# Mutating a nanobody against an AbrB/MazE/SpoVT family protein

The target is an AbrB/MazE/SpoVT family DNA-binding domain-containing protein from Chitinophaga.

Target sequence: MSQFQVKVGGHEIGVTQSDENTFIVRLPDKTIHLVRKQDNEGANHWFEEGKDNETPQLSDLGTAIEKHLLSN

Starting nanobody, numbered sequentially along the chain: QVQLQESGGGLVQAGGSLRLSCAASGTTFSHNINGWYRQAPGKEREFVAAILSPRFIEYADSVKGRFTISRDNAKNTVYLQMNSLKPEDTAVYYCAVKRWDSSSGGYSLYWGQGTQVTVSS

Structure prediction before any mutation:
């Protein structure tokens, strides 16, 4: 597992990459499990595990994670 | 085993263009981080560009606006379009891939053999 931190909304958020497309995110109030899914054009979309919705908060977390992976 | 093969290098006049290609075997590029690096004689290897996905691309300041990285996942190939070339772009260009290895729980980095780009004034 790979661990790092990202900054979202002024908060340092702990992230563990548990597999290629799965991430454990430790928010101030809860821990959530994110799944990254790629569309037909190669763009990534972010969902909470077992759910079928993509929210602006999940997208913001996903953006911060992808920026970290690209630069590190 | 991951193998990367660069192509498209050569000799070009300043102001010209070249398109580099990097084809992979032994891995797929989707979800990987692909990059281009270059090394000029007597200098350290330096970052040029990287792509994780269509919206997550990074360039070195020295090439921004002139070079474009792209990826075709169906062809398992990454490209570097180099426009408005300058003599200072002369270098060996290397393809790299950073890939998740589930058995180790982390990323591994693989390099190509390099392709020479020479820009004459």
């Amino acid at each position: 597992m790979s661990q790092f931190q990202v900054k979202v909304g002024g908060h340092e958020i702990g992230v563990t990459q548990s597999d290629e497309n799965t991430f454990i995110v430790r928010l101030p109030d809860k821990t959530i499990h994110l799944v990254r899914k790629q569309d037909n054009e190669g763009a990534n979309h972010w969902f909470e595990e077992g759910k079928d919705n993509e929210t602006p908060q999940l997208s913001d977390l996903g953006t911060a994670i992808e920026k970290h992976l690209l630069s590190n | 085993q991951v193998q990367l093969q660069e192509s498209g290098g050569g000799l070009v006049q300043a102001g010209g263009s070249l398109r580099l290609s990097c084809a992979a075997s032994g891995t797929t590029f989707s979800h990987n981080i692909n990059g281009w690096y270059r090394q000029a004689p007597g200098k350290e290897r330096e970052f040029v560009a990287a792509i994780l996905s269509p919206r997550f691309i990074e360039y070195a300041d020295s090439v921004k606006g002139r070079f474009t990285i792209s990826r075709d996942n169906a062809k398992n190939t990454v490209y570097l379009q180099m426009n408005s070339l300058k003599p200072e772009d002369t270098a060996v260009y290397y393809c790299a891939v950073k890939r998740w290895d589930s058995s180790s729980g982390g990323y591994s980095l693989y390099w190509g053999q390099g392709t020479q780009v020479t820009v004459s004034s």

All structures and binding changes described here are computational predictions, not experimental observations.

## 1. What does I33M+P54E+I57L do?

With I33M+P54E+I57L, the design ranks far lower, and no reliable complex is predicted. In the starting nanobody, I33 in CDR1 rests against target L69, while in CDR2, P54 sits on target G42 and I57 grazes target L70. The mutations add flexibility and a negative charge, but their effects cannot be separated. The starting sequence remains the working design.

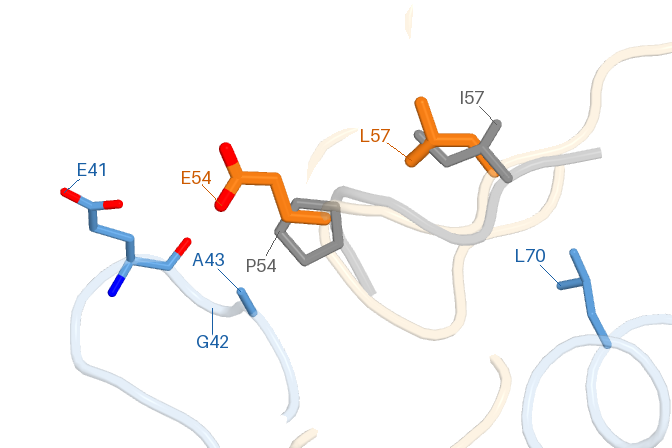
P54E and I57L near target E41, G42, A43 and L70, with old side chains in gray, new ones in orange and target residues in blue. Dashes in these pictures mark polar contacts in a single prediction; the text counts only contacts that most of the models share.

## 2. How does S30N fare in CDR1?

S30N leaves the ranking about the same and is not kept. Serine and asparagine both only brush target E20 and Q38, so exchanging one small polar side chain for another seems to matter little at this edge.

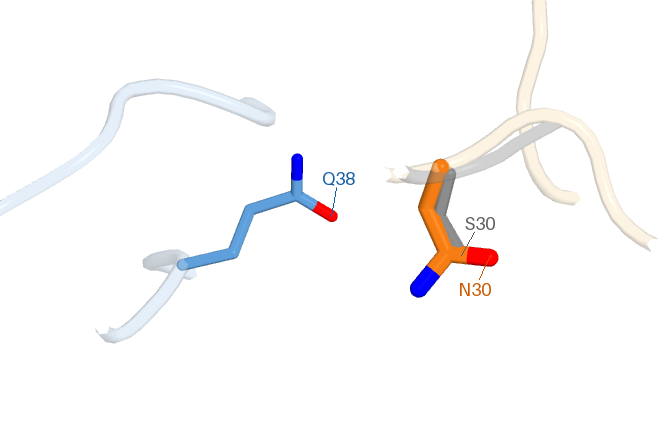
S30N beside target Q38.

## 3. What happens with W100S in CDR3?

Predicted binding is far weaker with W100S, which is dropped. The tryptophan lies across target S2, Q17, D19 and E20 and hydrogen-bonds to D19. Serine cannot cover that surface, and the variant has no dependable docked structure. The large ring is probably an anchor for the interface.

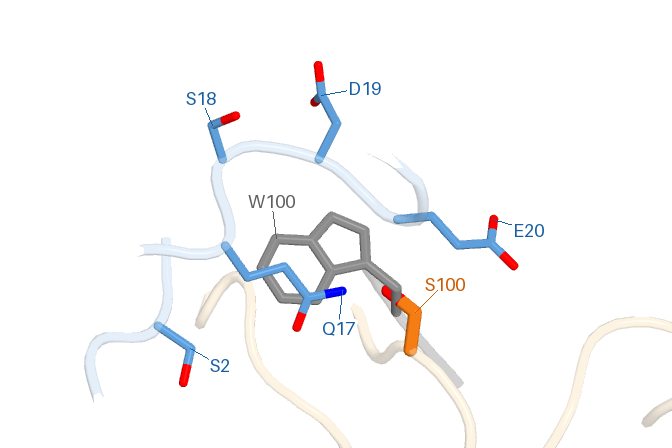
W100S with target S2, Q17, S18, D19 and E20.

## 4. What difference does I33V make?

I33V ranks higher and joins the working design. The isoleucine packs against L69 on the target's helix, whereas valine packs against neighboring L70. Valine keeps the branched, hydrophobic character with one carbon less, which may let CDR1 settle more comfortably against these leucines.

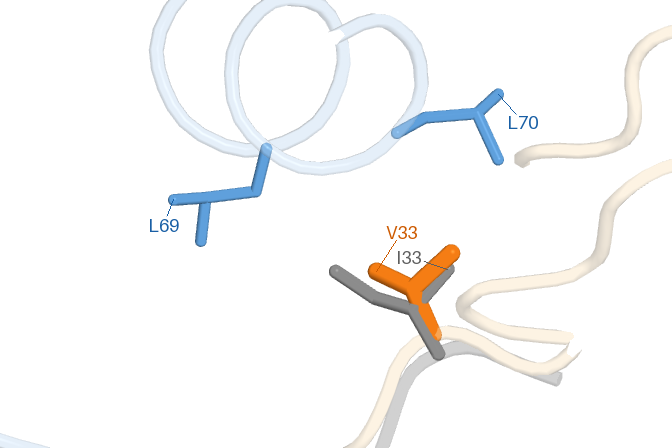
I33V next to target L69 and L70.

## 5. How does asparagine compare with serine at 102?

S102N makes no real difference to the ranking and is left out. The binder's S102 hydrogen-bonds to target D19, while asparagine finds no lasting partner, and W100 loses its own bond to D19 too. These bonds may contribute little, which suggests that tryptophan's value lies mainly in its packing.

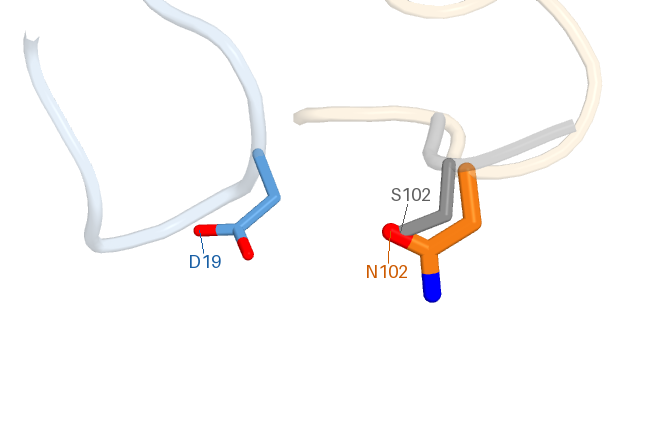
S102N near target D19.

## 6. What comes of P54R in CDR2?

P54R weakens predicted binding, so proline stays. Where proline simply rests on target G42, arginine packs on E41 and G42, forms a salt bridge with E41 and makes a backbone hydrogen bond with G42. The binder's G105 also gains a backbone bond to target S2.

The added contacts don't explain the decline. One possibility is that proline's rigidity holds CDR2 in a useful shape.

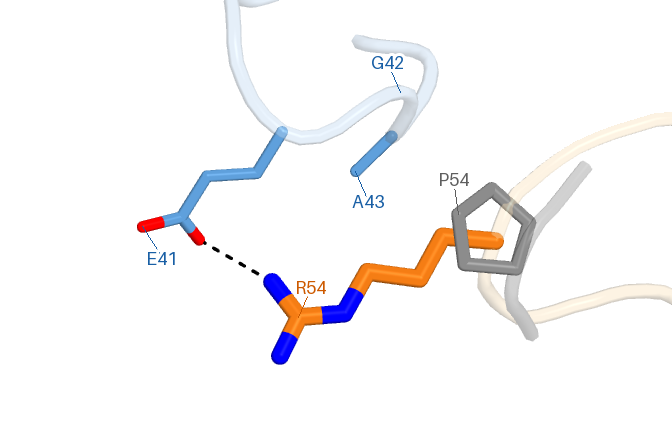
P54R with target E41, G42 and A43.

## 7. How does the interface respond to S53D?

The S53D variant ranks far lower and is discarded. Serine in CDR2 hydrogen-bonds to target E66. Aspartate instead packs on target A43 and bonds to N44, including its backbone, but brings a negative charge close to E66. The binder's L52 also loses contact with target L70. Replacing a hydrogen bond with repulsion between acids probably costs more than the new contacts return.

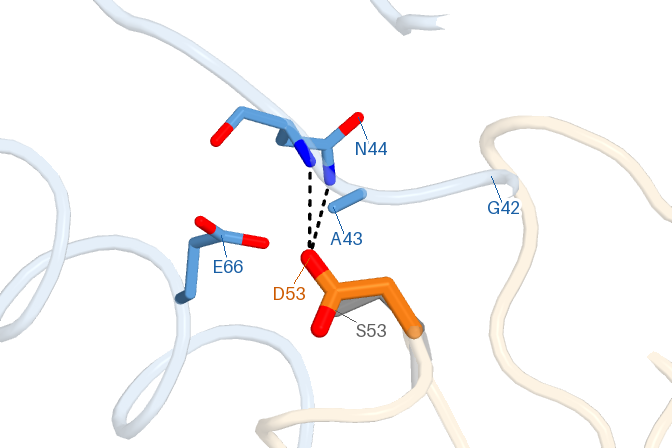
S53D among target G42, A43, N44 and E66.

## 8. What is the effect of F56L+G105L+Y107K?

F56L+G105L+Y107K makes predicted binding far weaker, with no credible complex, and none of it is kept. In the working design, F56 lies on target T63, E66 and K67. In CDR3, G105 pairs backbone to backbone with target M1, and Y107 bonds to target Q17 while packing on Q17 and L69. Losing the aromatic rings or the glycine's flexibility could each be responsible.

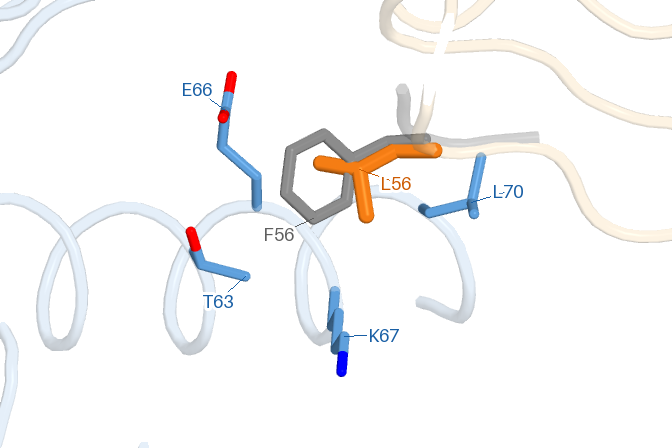
F56L against target T63, E66, K67 and L70.

## 9. What does a hydroxyl change in F56Y?

F56Y ranks far lower, so phenylalanine remains. Tyrosine keeps the packing on target T63, E66 and K67 and adds a hydrogen bond to T63, while the binder's H31 gains one to target N21. However, S53 loses its bond to target E66, and L52 comes away from target L70. Accommodating the hydroxyl may shift CDR2 out of its preferred position on the helix.

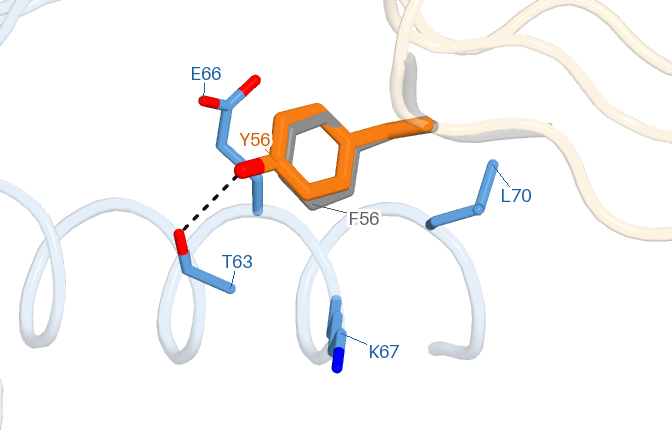
F56Y with target T63, E66, K67 and L70.

## 10. How does V33P compare?

Predicted binding is weaker with V33P, and valine is retained. Valine packs on target L70, but proline only skims L69. The binder's K98 loses its hydrogen bond to the backbone of target L69, although G105 gains a backbone bond to target S2. Proline probably fills this hydrophobic spot less well and may distort CDR1.

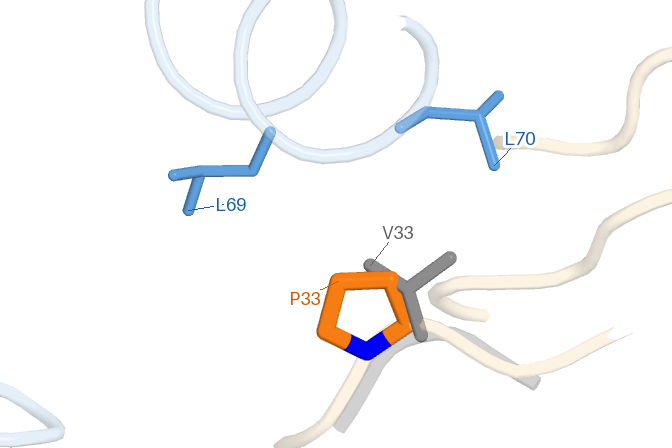
V33P beside target L69 and L70.

## 11. Where does H31F+N34T leave the design?

H31F+N34T ranks higher, and both mutations enter the working design. Phenylalanine keeps histidine's packing on target E20, N21 and Q38 and extends it to R36. Position 34 has no steady target contact before or after. The gain comes despite L52 losing contact with target L70 and K98 losing its bond to the L69 backbone.

A larger, nonpolar ring plausibly suits the carbon-rich stems of these polar side chains, but N34T could also help by shaping the nanobody.

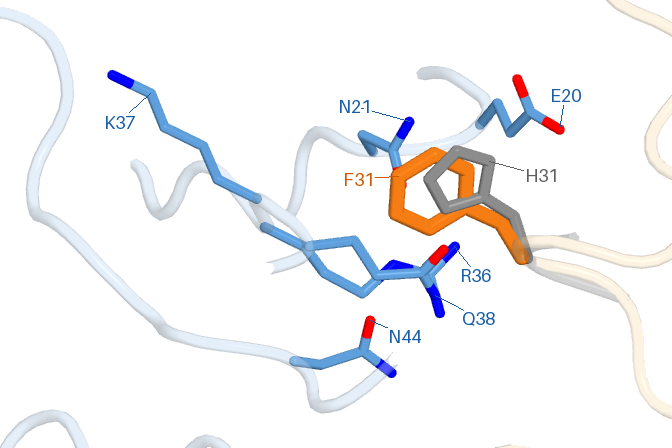
H31F with target E20, N21, R36, K37, Q38 and N44.

## 12. What happens when S53D+I57V+G105K come together?

S53D+I57V+G105K lowers the ranking and is set aside. D53 again trades serine's bond to target E66 for contacts with A43 and N44, leaving like charges close together. V57 grazes target L70, as isoleucine does. K105 replaces glycine's backbone bond to target M1 with a bond to the S18 backbone and a salt bridge to D19. The binder's R55 also bonds to the backbone of target N44.

Given trial 7, the aspartate is the likeliest liability.

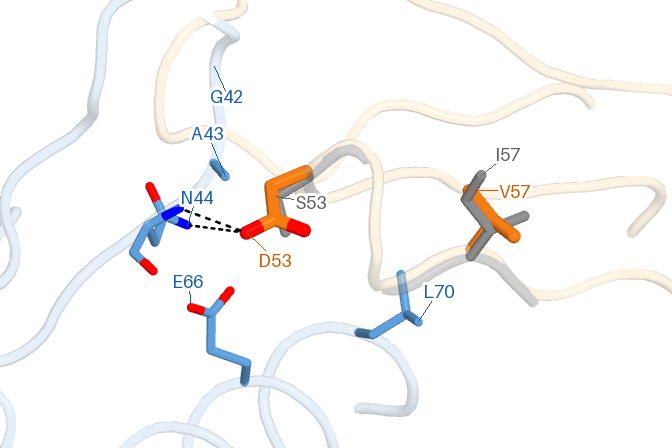
S53D and I57V near target G42, A43, N44, E66 and L70.

## 13. How does F29L+E58D+R99K fare?

Predicted binding is stronger with F29L+E58D+R99K, and the whole set is carried forward. The shorter acid at binder position 58 still packs on target L70 but gives up the hydrogen bond to S71. Positions 29 and 99 make no steady target contact in either version, while K98 gains packing on target N72. These small contact changes neither explain the improvement nor single out a mutation.

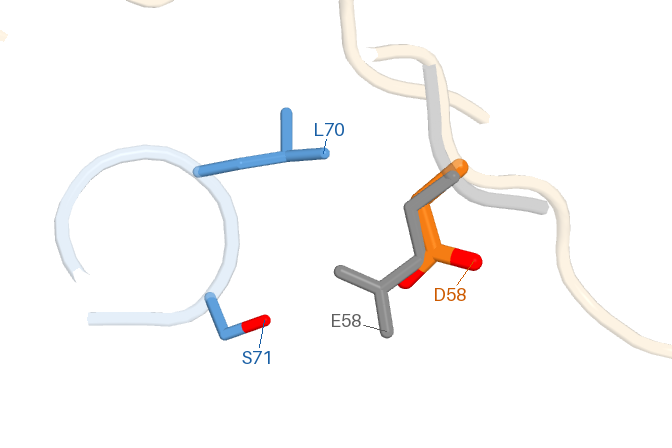
E58D next to target L70 and S71.

## 14. What follows from V33I+I51N+F56Y?

V33I+I51N+F56Y ranks far lower, yields no trustworthy complex and is dropped. It undoes the valine that packs on target L70 and repeats the tyrosine substitution at the ring lying on T63, E66 and K67. Both changes are disfavored in earlier trials. The binder's I51 hardly reaches L70, though making it polar might disturb the base of CDR2.

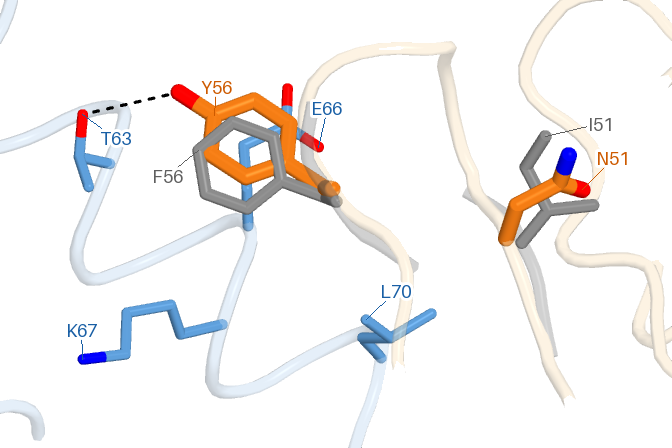
F56Y and I51N with target T63, E66, K67 and L70.

## 15. What does L52F+S53R+W100Y do?

With L52F+S53R+W100Y, predicted binding is far weaker and the docking is unreliable, so the working design stands. Beforehand, L52 packs on the target helix at E66, S53 hydrogen-bonds to E66, and W100 covers target S2, Q17, D19 and E20. Bulkier CDR2 residues may crowd the helix while tyrosine covers less than tryptophan, but neither effect is isolated.

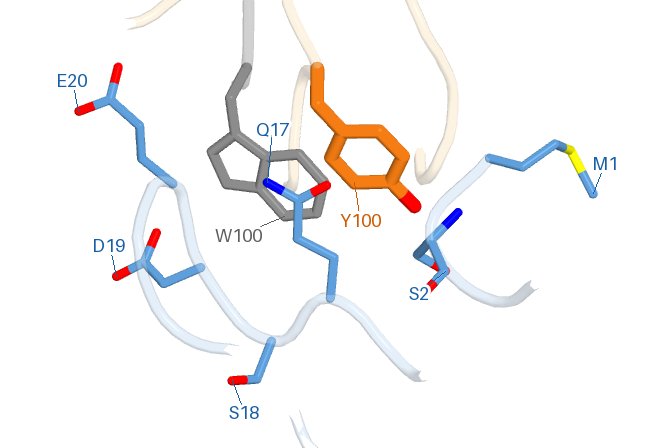
W100Y, laid onto the earlier design's pose, with target M1, S2, Q17, S18, D19 and E20.

## 16. And what of L52H+S53R+K98T?

L52H+S53R+K98T ranks far lower and is rejected, again without a convincing complex. It replaces the same CDR2 pair facing target E66, along with the CDR3 lysine that packs on target N72 and bonds to its backbone. Arginine might seem a natural partner for E66, yet both variants containing it fare poorly. It may be too large, although the accompanying mutations could also be responsible.

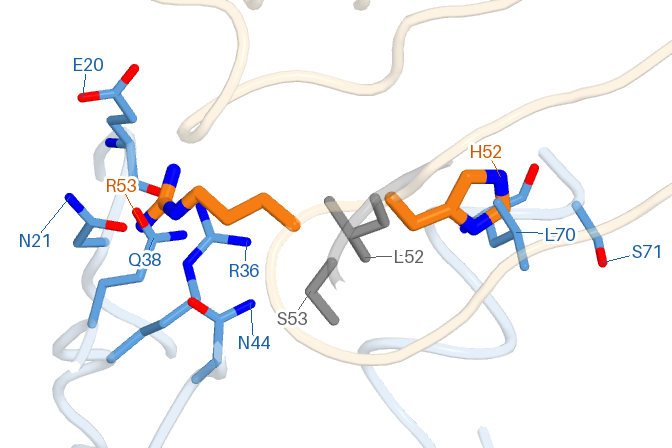
S53R and L52H, laid onto the earlier design's pose, with target E20, N21, R36, Q38, N44, L70 and S71.

## 17. What if proline moves, as in P54T+S102P?

P54T+S102P gives weaker predicted binding and is not adopted. Threonine replaces proline's packing on target G42 with hydrogen bonds to the backbone of E41 and G42. P102 loses serine's bond to target D19, while the binder's F31 gains a backbone bond to target R36. As in trial 6, removing P54 adds polar contacts without a benefit, though the new proline could also strain CDR3.

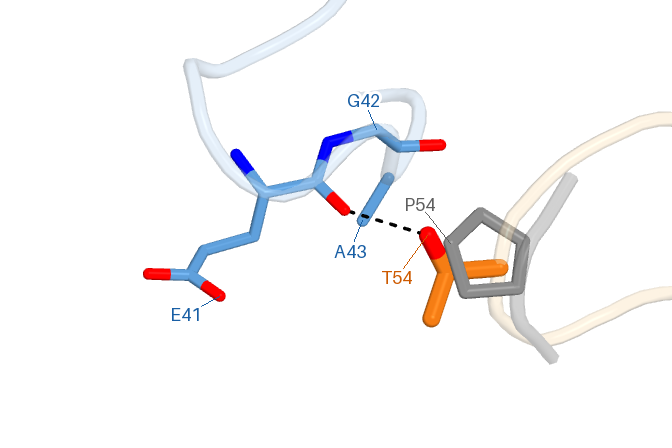
P54T beside target E41, G42 and A43.

## 18. How does N32A change things?

N32A ranks higher and becomes part of the working design. The asparagine in CDR1 only brushes target E20, and alanine has no steady target contact. The gains appear in CDR3, where K99 forms a salt bridge with target E20 and W100 extends its packing to target M1. Trimming the side chain may give the lysine room to reach its acidic partner.

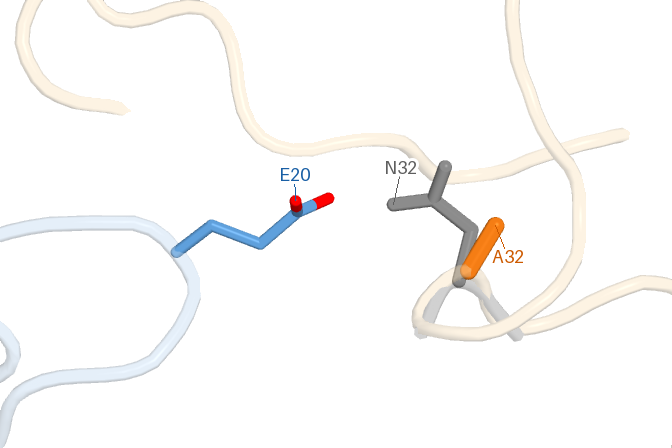
N32A near target E20.

## 19. What is the result of S30Y+F31S+W100H?

Predicted binding is far weaker for S30Y+F31S+W100H, which is not kept. Y30 packs on target Q38 in place of serine's backbone bond to it. S31 still touches target E20 and bonds to N21, but gives up R36 and Q38. H100 retains packing on target Q17, D19 and E20 while losing M1, S2 and the bond to D19.

The binder's S102 also loses its D19 bond, and L52 gains packing on target L69. Shrinking the rings at 31 and 100 probably sacrifices too much contact surface.

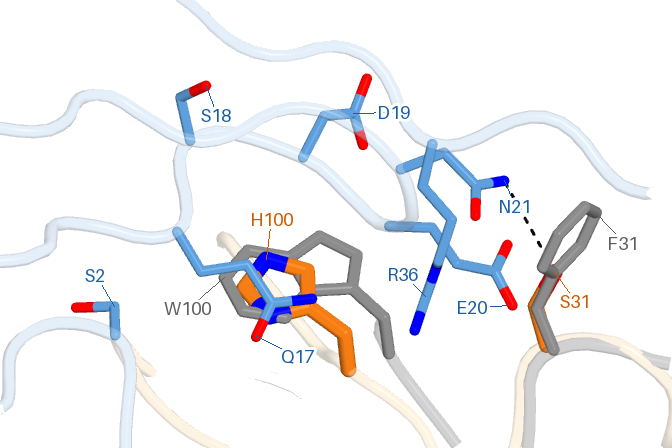
W100H and F31S with target S2, Q17, S18, D19, E20, N21 and R36.

## What does this target want from a binder?

The best design is the one from trial 18, carrying F29L+H31F+N32A+I33V+N34T+E58D+R99K. It ranks far higher than the start, and its interface is predicted with confidence.

Final sequence: QVQLQESGGGLVQAGGSLRLSCAASGTTLSFAVTGWYRQAPGKEREFVAAILSPRFIDYADSVKGRFTISRDNAKNTVYLQMNSLKPEDTAVYYCAVKKWDSSSGGYSLYWGQGTQVTVSS

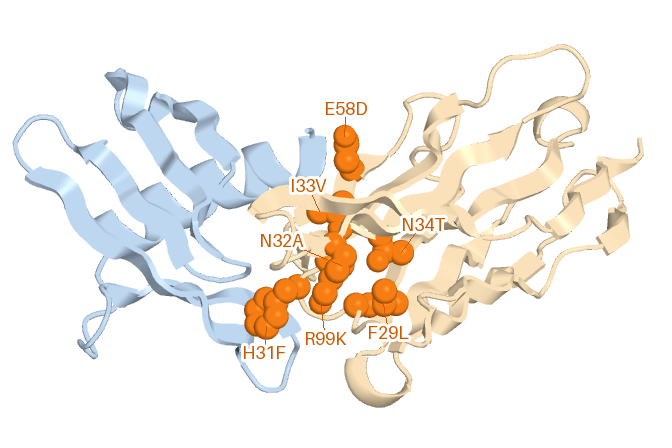
The final complex, with the target in pale blue, the binder in pale orange and side chains that differ from the start as orange spheres.

The predictions favor broad aromatic contacts. The binder's W100 covers target M1, S2, Q17, D19 and E20, F31 spans E20, N21, R36 and Q38, and F56 lies along the helix at T63, E66 and K67. The evidence is most direct for tryptophan at 100 and phenylalanine at 56, where single substitutions rank far lower.

Around these rings, the predictions favor compact side chains: valine at 33 against target L70, serine at 53 bonding to E66, proline at 54 on G42, and alanine at 32, which appears to let K99 pair with E20. The binder's L52, D58, K98, G105 and Y107 also contact the target, though none is tested alone. Positions 30 and 102 tolerate asparagine.

The changes to avoid, according to the predictions, are an acid beside target E66, a hydroxyl on F56, proline at 33 and a small residue at 100. Extra hydrogen bonds or salt bridges are not enough on their own, since several variants gain them and still rank lower.